Scientist: The target is a core-binding (CB) domain-containing protein, or possibly one domain of it: MLHARIEDRGKHSEYLLAVARARAADRTPPARYRVRWRDESGTSHSLIVPSPYLAAAMRVDIACGRAPLTLGDVVDRWSSLPVRSPRPGPPKFPNRRPLDRHVLPRLGRRLAITITRADVERLMSALHAEGQLSATTINSVLAALKRALEHGVRHGHLPSNPALGIRPIPRPA

The starting binder is a nanobody: QVQLVESGGGLVQAGGSLRLSCAASGFRFGSIGMAWYRQAPGKEREWVAAISYDGSDTKYADSVKGRFTISRDNAKNTVYLQMNSLKPEDTAVYYCYVKYSGEYWGQGTQVTVSA

The two are predicted to dock like this:
């Protein structure tokens, strides 16, 4: 059974000073909770998360033998919907191409629970600024990402959907 | 690189059983559903069975329902097809299959069922 530890950095004066500095400079403070564990291969892992609930959810998953999921894992599970009745033919899968082309190369190796709304907004802004994709295509990327993350929420892999409420880029008239 | 390697095929008499294995690597196996297809000589490749990433959902073609069982062992990155009550009509090359960002097939394993 894998064993995870949670450290509350908020009890350390160095951390409290870093928070005060970030706030004085109008920057995002450093995240408060560290989750540490060793996987079955013996490799040590460490992740800093902003929420005690998120840290606790990670510890439960790790203790149950469930490795923390990357965004790639969440997308893979979303696209692996339950198979259909054999009567109408082979199983059909959601269209994951927008994510494979434009999201996973950038964020796919990130642990899914670390993806923030700001990360998604930066991704959308980057795609727009690159000038290679239409507004319609960029909005398809956002829509697919929202659906994949919502699947992660419904299956208990995420506490909330970080893409929820992000508006599509306006289409030209 | 995605690799799918089937094994366990062979010659068996009608009414007999075989267990096929598909060892998988190069992708996030525990998060991706898998399927078995088969192709008889001179026929199109046809779907046989499918299994969800966690094994909680399975589906079968009508022609094999009740005789074949698909399963998976995510600790071993392996999908299985237990084939019971085999018929000469089950004679085919059996392929394991995955689709996630692309479509990937194994090289296949021959199953031959004699009368």

Where do they meet?

Colleague: On target helices bearing D73, D76, R77, S80 and R96, and a proline-rich loop running from L81 to F93. The binder's CDR1 faces the helix around R77, CDR2 touches that helix and the loop, CDR3 reaches F93 and R96, and framework W47 lies against the target's G89, P90 and P91. Numbering is sequential along each chain, with no antibody scheme. All structures and outcomes here are computed, and none has been tested experimentally.

Scientist: I'm considering ordering D57N. Does it bind better or worse than the start?

Colleague: Neither; it's predicted to be about the same. In CDR2, D57 has no steady partner, while the neutral asparagine touches the target's V83. That contact apparently adds little, so the start stays.

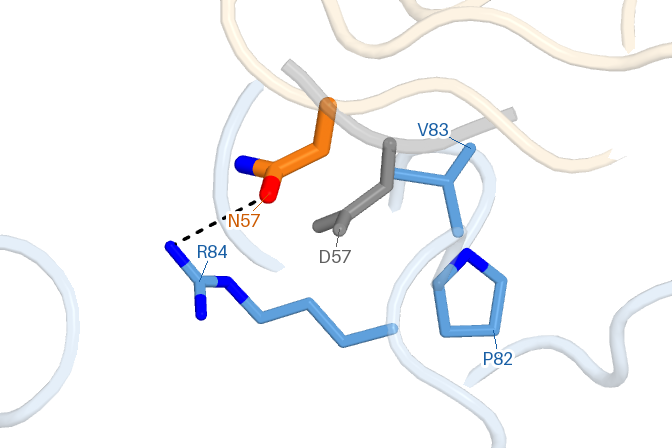
D57N near the target's P82, V83 and R84, with the old side chain gray, the new one orange and target residues blue. In every panel, a dashed line is a polar contact in that particular model; only those that persist from model to model count as bonds in the text.

Scientist: If the start acquires Y53W/D57V/K99W, which way does binding move?

Colleague: Sharply downward, most likely. The binder's Y53 normally rests against the target's R77, and its K99 against F93, but this variant has no reliable placement. Two bulky tryptophans might crowd the interface, though no single swap can be blamed. We keep the start.

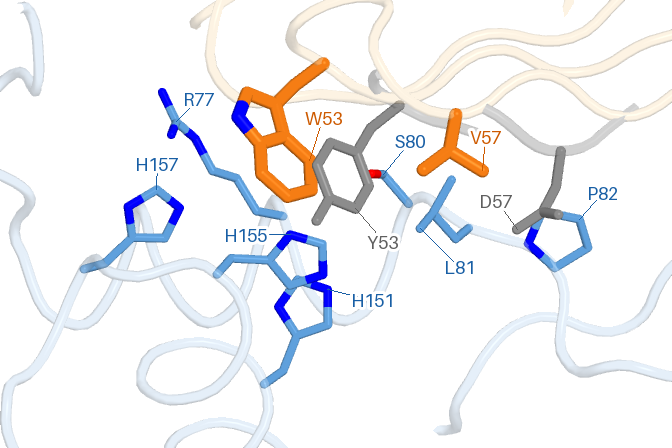
Y53W/D57V with the target's R77, S80, L81, P82, H151 and H155.

Scientist: How would you rate S31N?

Colleague: Strongly beneficial, by prediction. In CDR1, serine hydrogen-bonds to the target's R77 and, through the backbone, to S80. Asparagine keeps both bonds and adds one to D73. Its amide can both donate and accept, which probably suits neighboring acidic and basic residues. Elsewhere, the binder's A50 gains contact with the target's P91, while its R28 loses a salt bridge to D76. This becomes the best design so far.

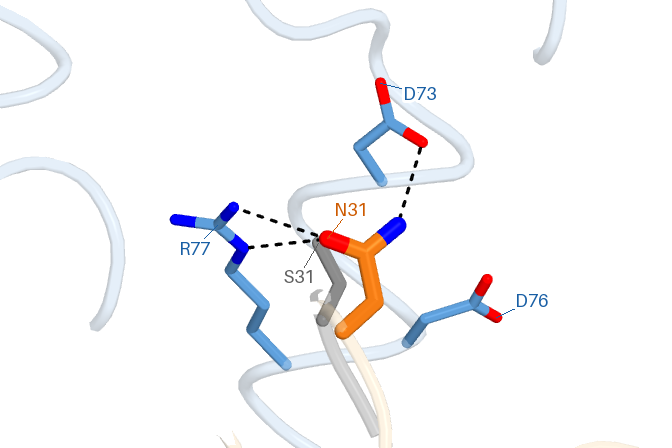
S31N beside the target's D73, D76 and R77.

Scientist: Would adding I32F/G33A/Y100G make the binder better?

Colleague: Probably, yes. Phenylalanine lies against the target's D76 as isoleucine did, and alanine nestles against S80, where glycine made a backbone hydrogen bond. In CDR3, glycine gives up the tyrosine's backbone bond to the target's R96, while the binder's S101 gains a hydrogen bond to the target's D100. A snugger CDR1 or a less crowded CDR3 could explain the gain. All three swaps carry forward.

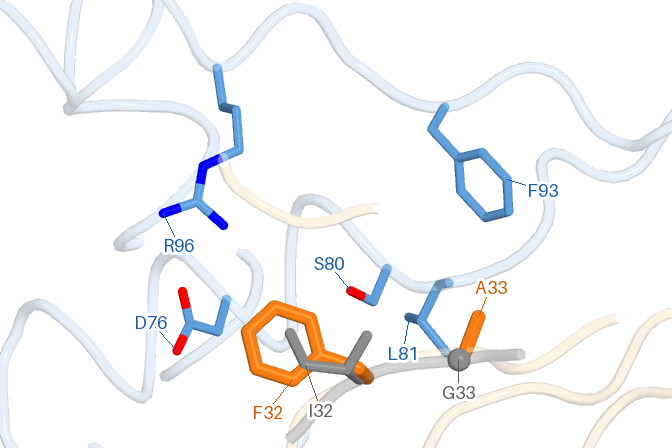
I32F/G33A with the target's D76, S80, L81, F93 and R96.

Scientist: Would an order for G30D/A50L get me stronger or weaker binding than the best design so far?

Colleague: About the same, as modelled. Glycine hardly reaches the target's R77, whereas aspartate forms a salt bridge with it. Leucine extends alanine's contact with the target's P91 to P82 and F93. But the binder's D57 loses the salt bridge it now has with R84, and its K59 loses hydrogen bonds to the backbone of R87 and G89. Gains and losses may cancel, and neither swap is kept.

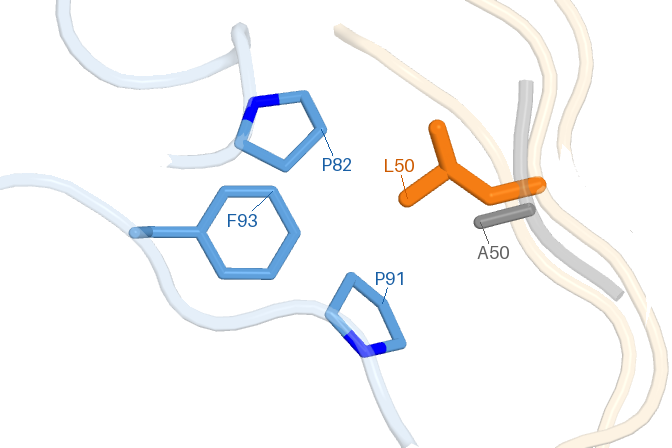
A50L near the target's P82, P91 and F93.

Scientist: Suppose the best design so far takes on G30E/K59V/G100D. Where does binding go?

Colleague: Far down, in the prediction. Glutamate only grazes the target's R77, as glycine did. Valine is too short and nonpolar to replace the binder's K59, which bonds to the target's loop backbone and leans on P91. Aspartate at binder position 100 finds no steady partner, and neighboring S101 loses its bond to the target's D100. Losing the lysine plausibly hurts, but that swap isn't isolated. All three are dropped.

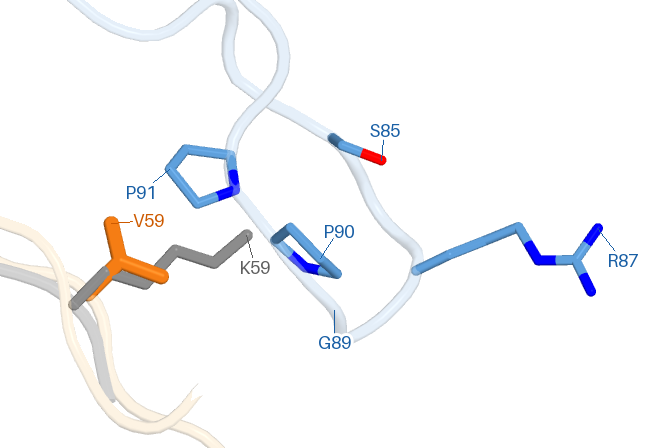
K59V beside the target's S85, R87, G89, P90 and P91.

Scientist: What's your rating of N31E/S101Y?

Colleague: Very harmful, most likely, so it's set aside. The binder's N31 bonds to the target's D73 and R77, and its S101 to D100, but the variant has no dependable pose. Glutamate would bring negative charge near the target's D73 and D76 and remove the amide donor. The large tyrosine could contribute too.

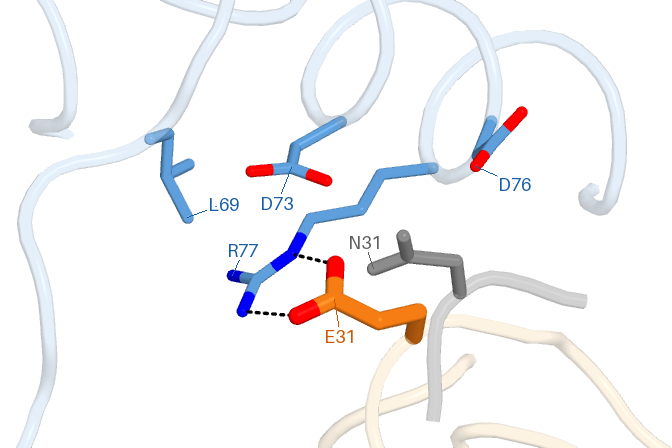
N31E with the target's L69, D73, D76 and R77.

Scientist: Would F32Y/Y53K improve things?

Colleague: Probably not; it looks far worse, and isn't kept. The binder's F32 sits against the target's D76, while its Y53 lies along R77 and hydrogen-bonds to H151. The variant can't be placed with confidence. Lysine would put a positive charge beside the target's R77, and the added hydroxyl at binder position 32 may not fit, but both explanations are guesses.

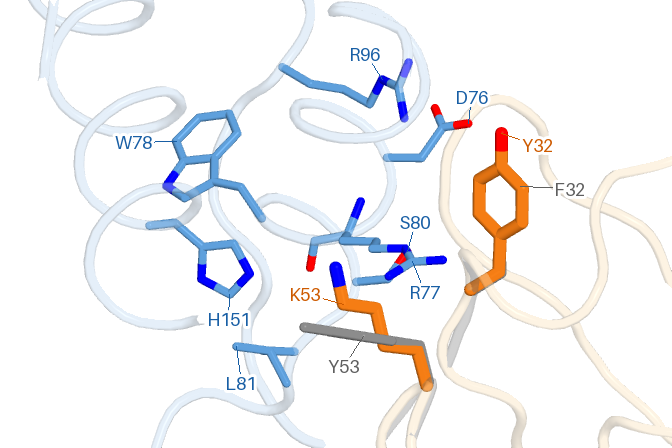
F32Y/Y53K laid onto the earlier design's pose, near the target's D76, R77, S80, R96 and H151.

Scientist: If I order R28K, should I expect better or worse binding?

Colleague: Neither; expect about the same. At this CDR1 position, lysine makes the same salt bridge to the target's D73 as arginine, so either positive side chain seems to serve. Arginine stays.

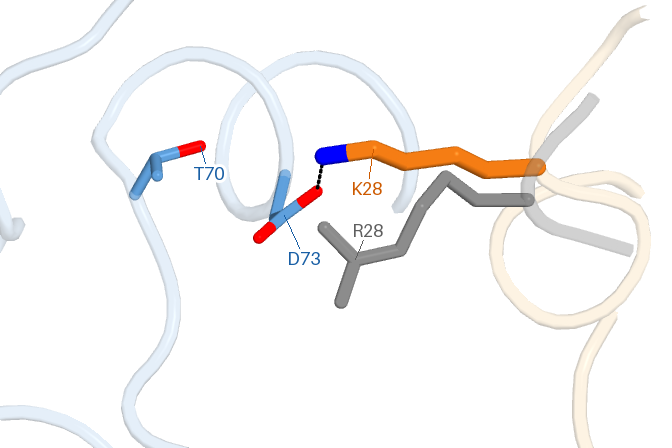
R28K near the target's T70 and D73.

Scientist: And which direction would Y53S move binding?

Colleague: Steeply downward, most likely. Serine loses both the tyrosine's contact with the target's R77 and its hydrogen bond to H151. The binder's Y97 picks up the target's F93, apparently without compensating. This lone swap suggests a hydroxyl isn't enough without the ring that gives it reach and surface. Tyrosine stays.

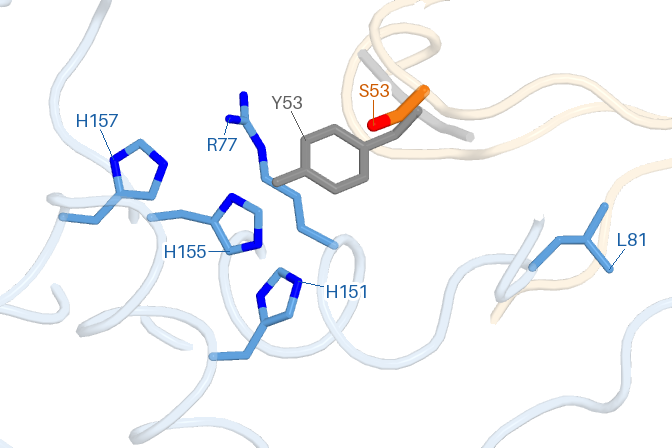
Y53S with the target's R77, L81, H151, H155 and H157.

Scientist: Rate G100Y/S101R as a modification.

Colleague: Harmful, most likely. Glycine only brushes the target's R96, and the restored tyrosine finds no steady contact. Arginine gives up serine's bond to the target's D100 and sits near the likewise positive R96. Either bulk or repulsion could be responsible, and the pair is left behind.

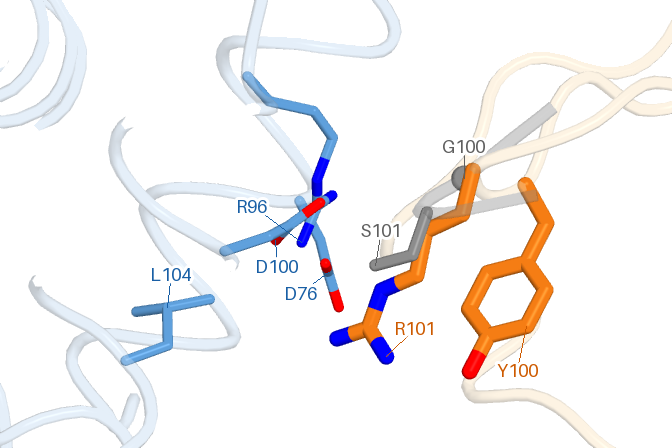
G100Y/S101R near the target's D76, R96, D100 and L104.

Scientist: Would R28Y/N31D/S101N help?

Colleague: Probably not; it looks much worse, with no trustworthy pose, and is dropped. Tyrosine can't make the binder's R28 salt bridge to the target's D73, and aspartate replaces the amide bonded to D73 and R77 with a negative charge. Together they may leave CDR1 poorly matched to that acidic spot. Asparagine also replaces the serine bonded to the target's D100, so the cause remains uncertain.

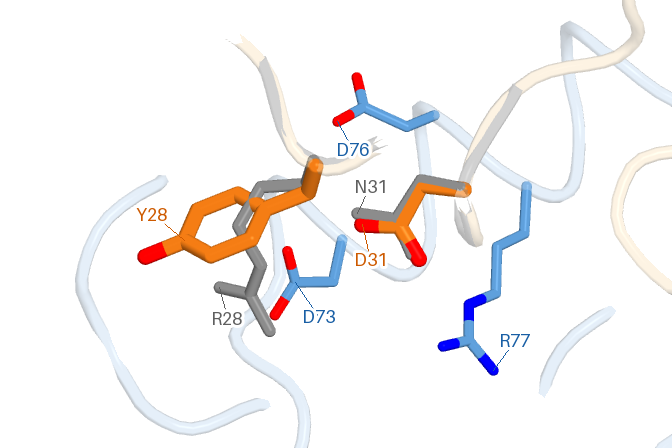
R28Y/N31D laid onto the earlier design's pose, beside the target's D73, D76 and R77.

Scientist: I'm weighing an order for F32L. Better or worse?

Colleague: Neither, by prediction. Leucine covers the target's D76 as phenylalanine does, so an aromatic ring seems unnecessary. The binder's R28 gains some contact with the target's D73, and its S101 loses the bond to D100, hinting that this bond is dispensable. Phenylalanine stays.

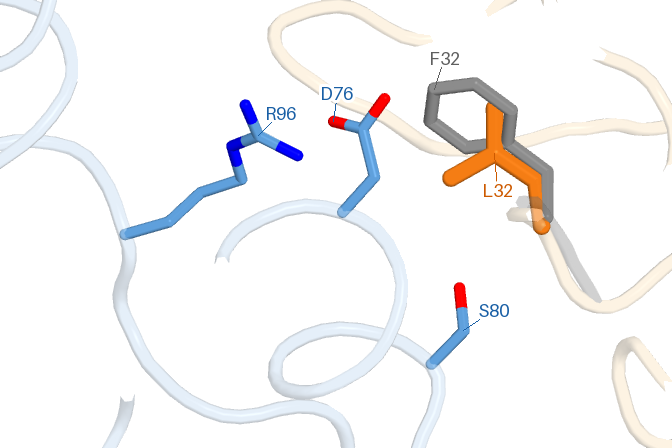
F32L with the target's D76, S80 and R96.

Scientist: Imagine the best design so far with F32V/G100Y/S101R. Which way does binding shift?

Colleague: Downward, most likely. The smaller valine loses phenylalanine's contact with the target's D76 and scarcely reaches S80. Tyrosine, replacing glycine, now touches D76. Arginine trades serine's bond to the target's D100 for a salt bridge with D76, but presses against positive R96. The CDR3 pair also fares worse without valine, so these new contacts don't seem to rescue it. None is kept.

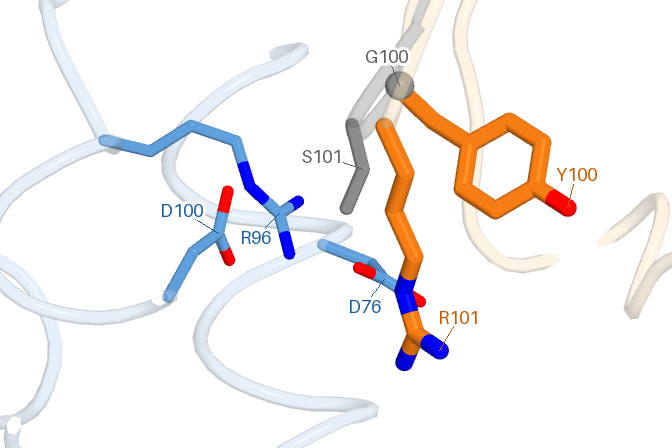
G100Y/S101R beside the target's D76, R96 and D100.

Scientist: How does D57V/S101R rate?

Colleague: Beneficial, most likely, and both swaps are kept. Valine exchanges aspartate's salt bridge with the target's R84 for nonpolar contact with P82. Nearby, the binder's S52 meets the target's L81, and its Y53 settles against S80 with a backbone-to-backbone hydrogen bond. Arginine again replaces the bond to the target's D100 with a position near R96, which explains no gain. Closer CDR2 packing is the likelier cause, though neither swap appears alone. This also casts suspicion on G100Y in the earlier arginine variants.

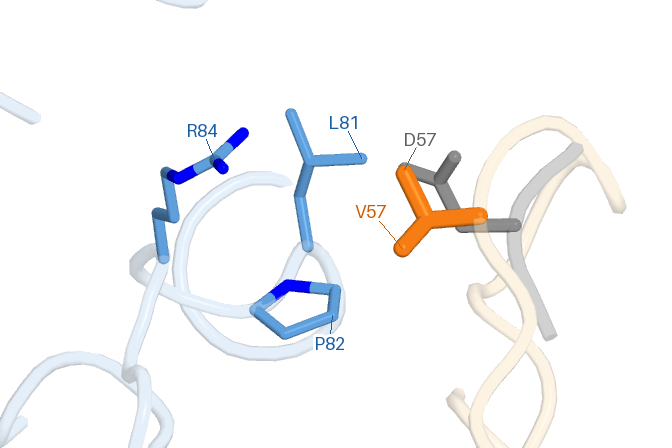
D57V near the target's L81, P82 and R84.

Scientist: Which design comes out best overall?

Colleague: That one, carrying S31N/I32F/G33A/D57V/Y100G/S101R. It has a confidently modelled interface and is predicted to bind far better than the start. Its sequence is: QVQLVESGGGLVQAGGSLRLSCAASGFRFGNFAMAWYRQAPGKEREWVAAISYDGSVTKYADSVKGRFTISRDNAKNTVYLQMNSLKPEDTAVYYCYVKGRGEYWGQGTQVTVSA

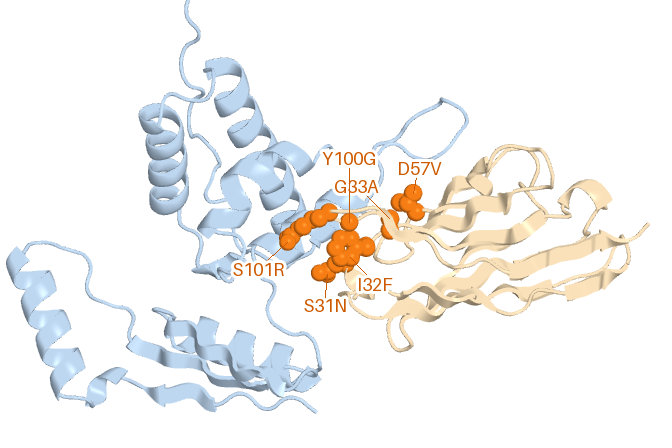
The final complex, with the target pale blue, the binder pale orange and side chains that differ from the start as orange spheres.

Scientist: So what does this target want from a binder?

Colleague: The predictions most clearly favor asparagine at binder position 31, bridging the target's D73 and R77, and tyrosine at 53, lying along R77 and reaching H151. Around them, they favor arginine or lysine at 28 for the target's D73, and phenylalanine or leucine at 32 over D76.

Along the target's loop, the favored design keeps binder W47 against G89 to P91 and K59 bonded to the backbone. Its valine at 57, alanine at 33 and glycine at 100 fit well, but each arrives with other swaps. Its arginine at 101 seems tolerated, with no clear benefit of its own.

The predictions argue against shrinking the binder's Y53 to serine. Less certainly, because these come in combinations, they disfavor acids at 31, lysine or tryptophan at 53, losing K59, and tyrosine or aspartate at 100. Extra contacts seem to offer little when they cost existing ones.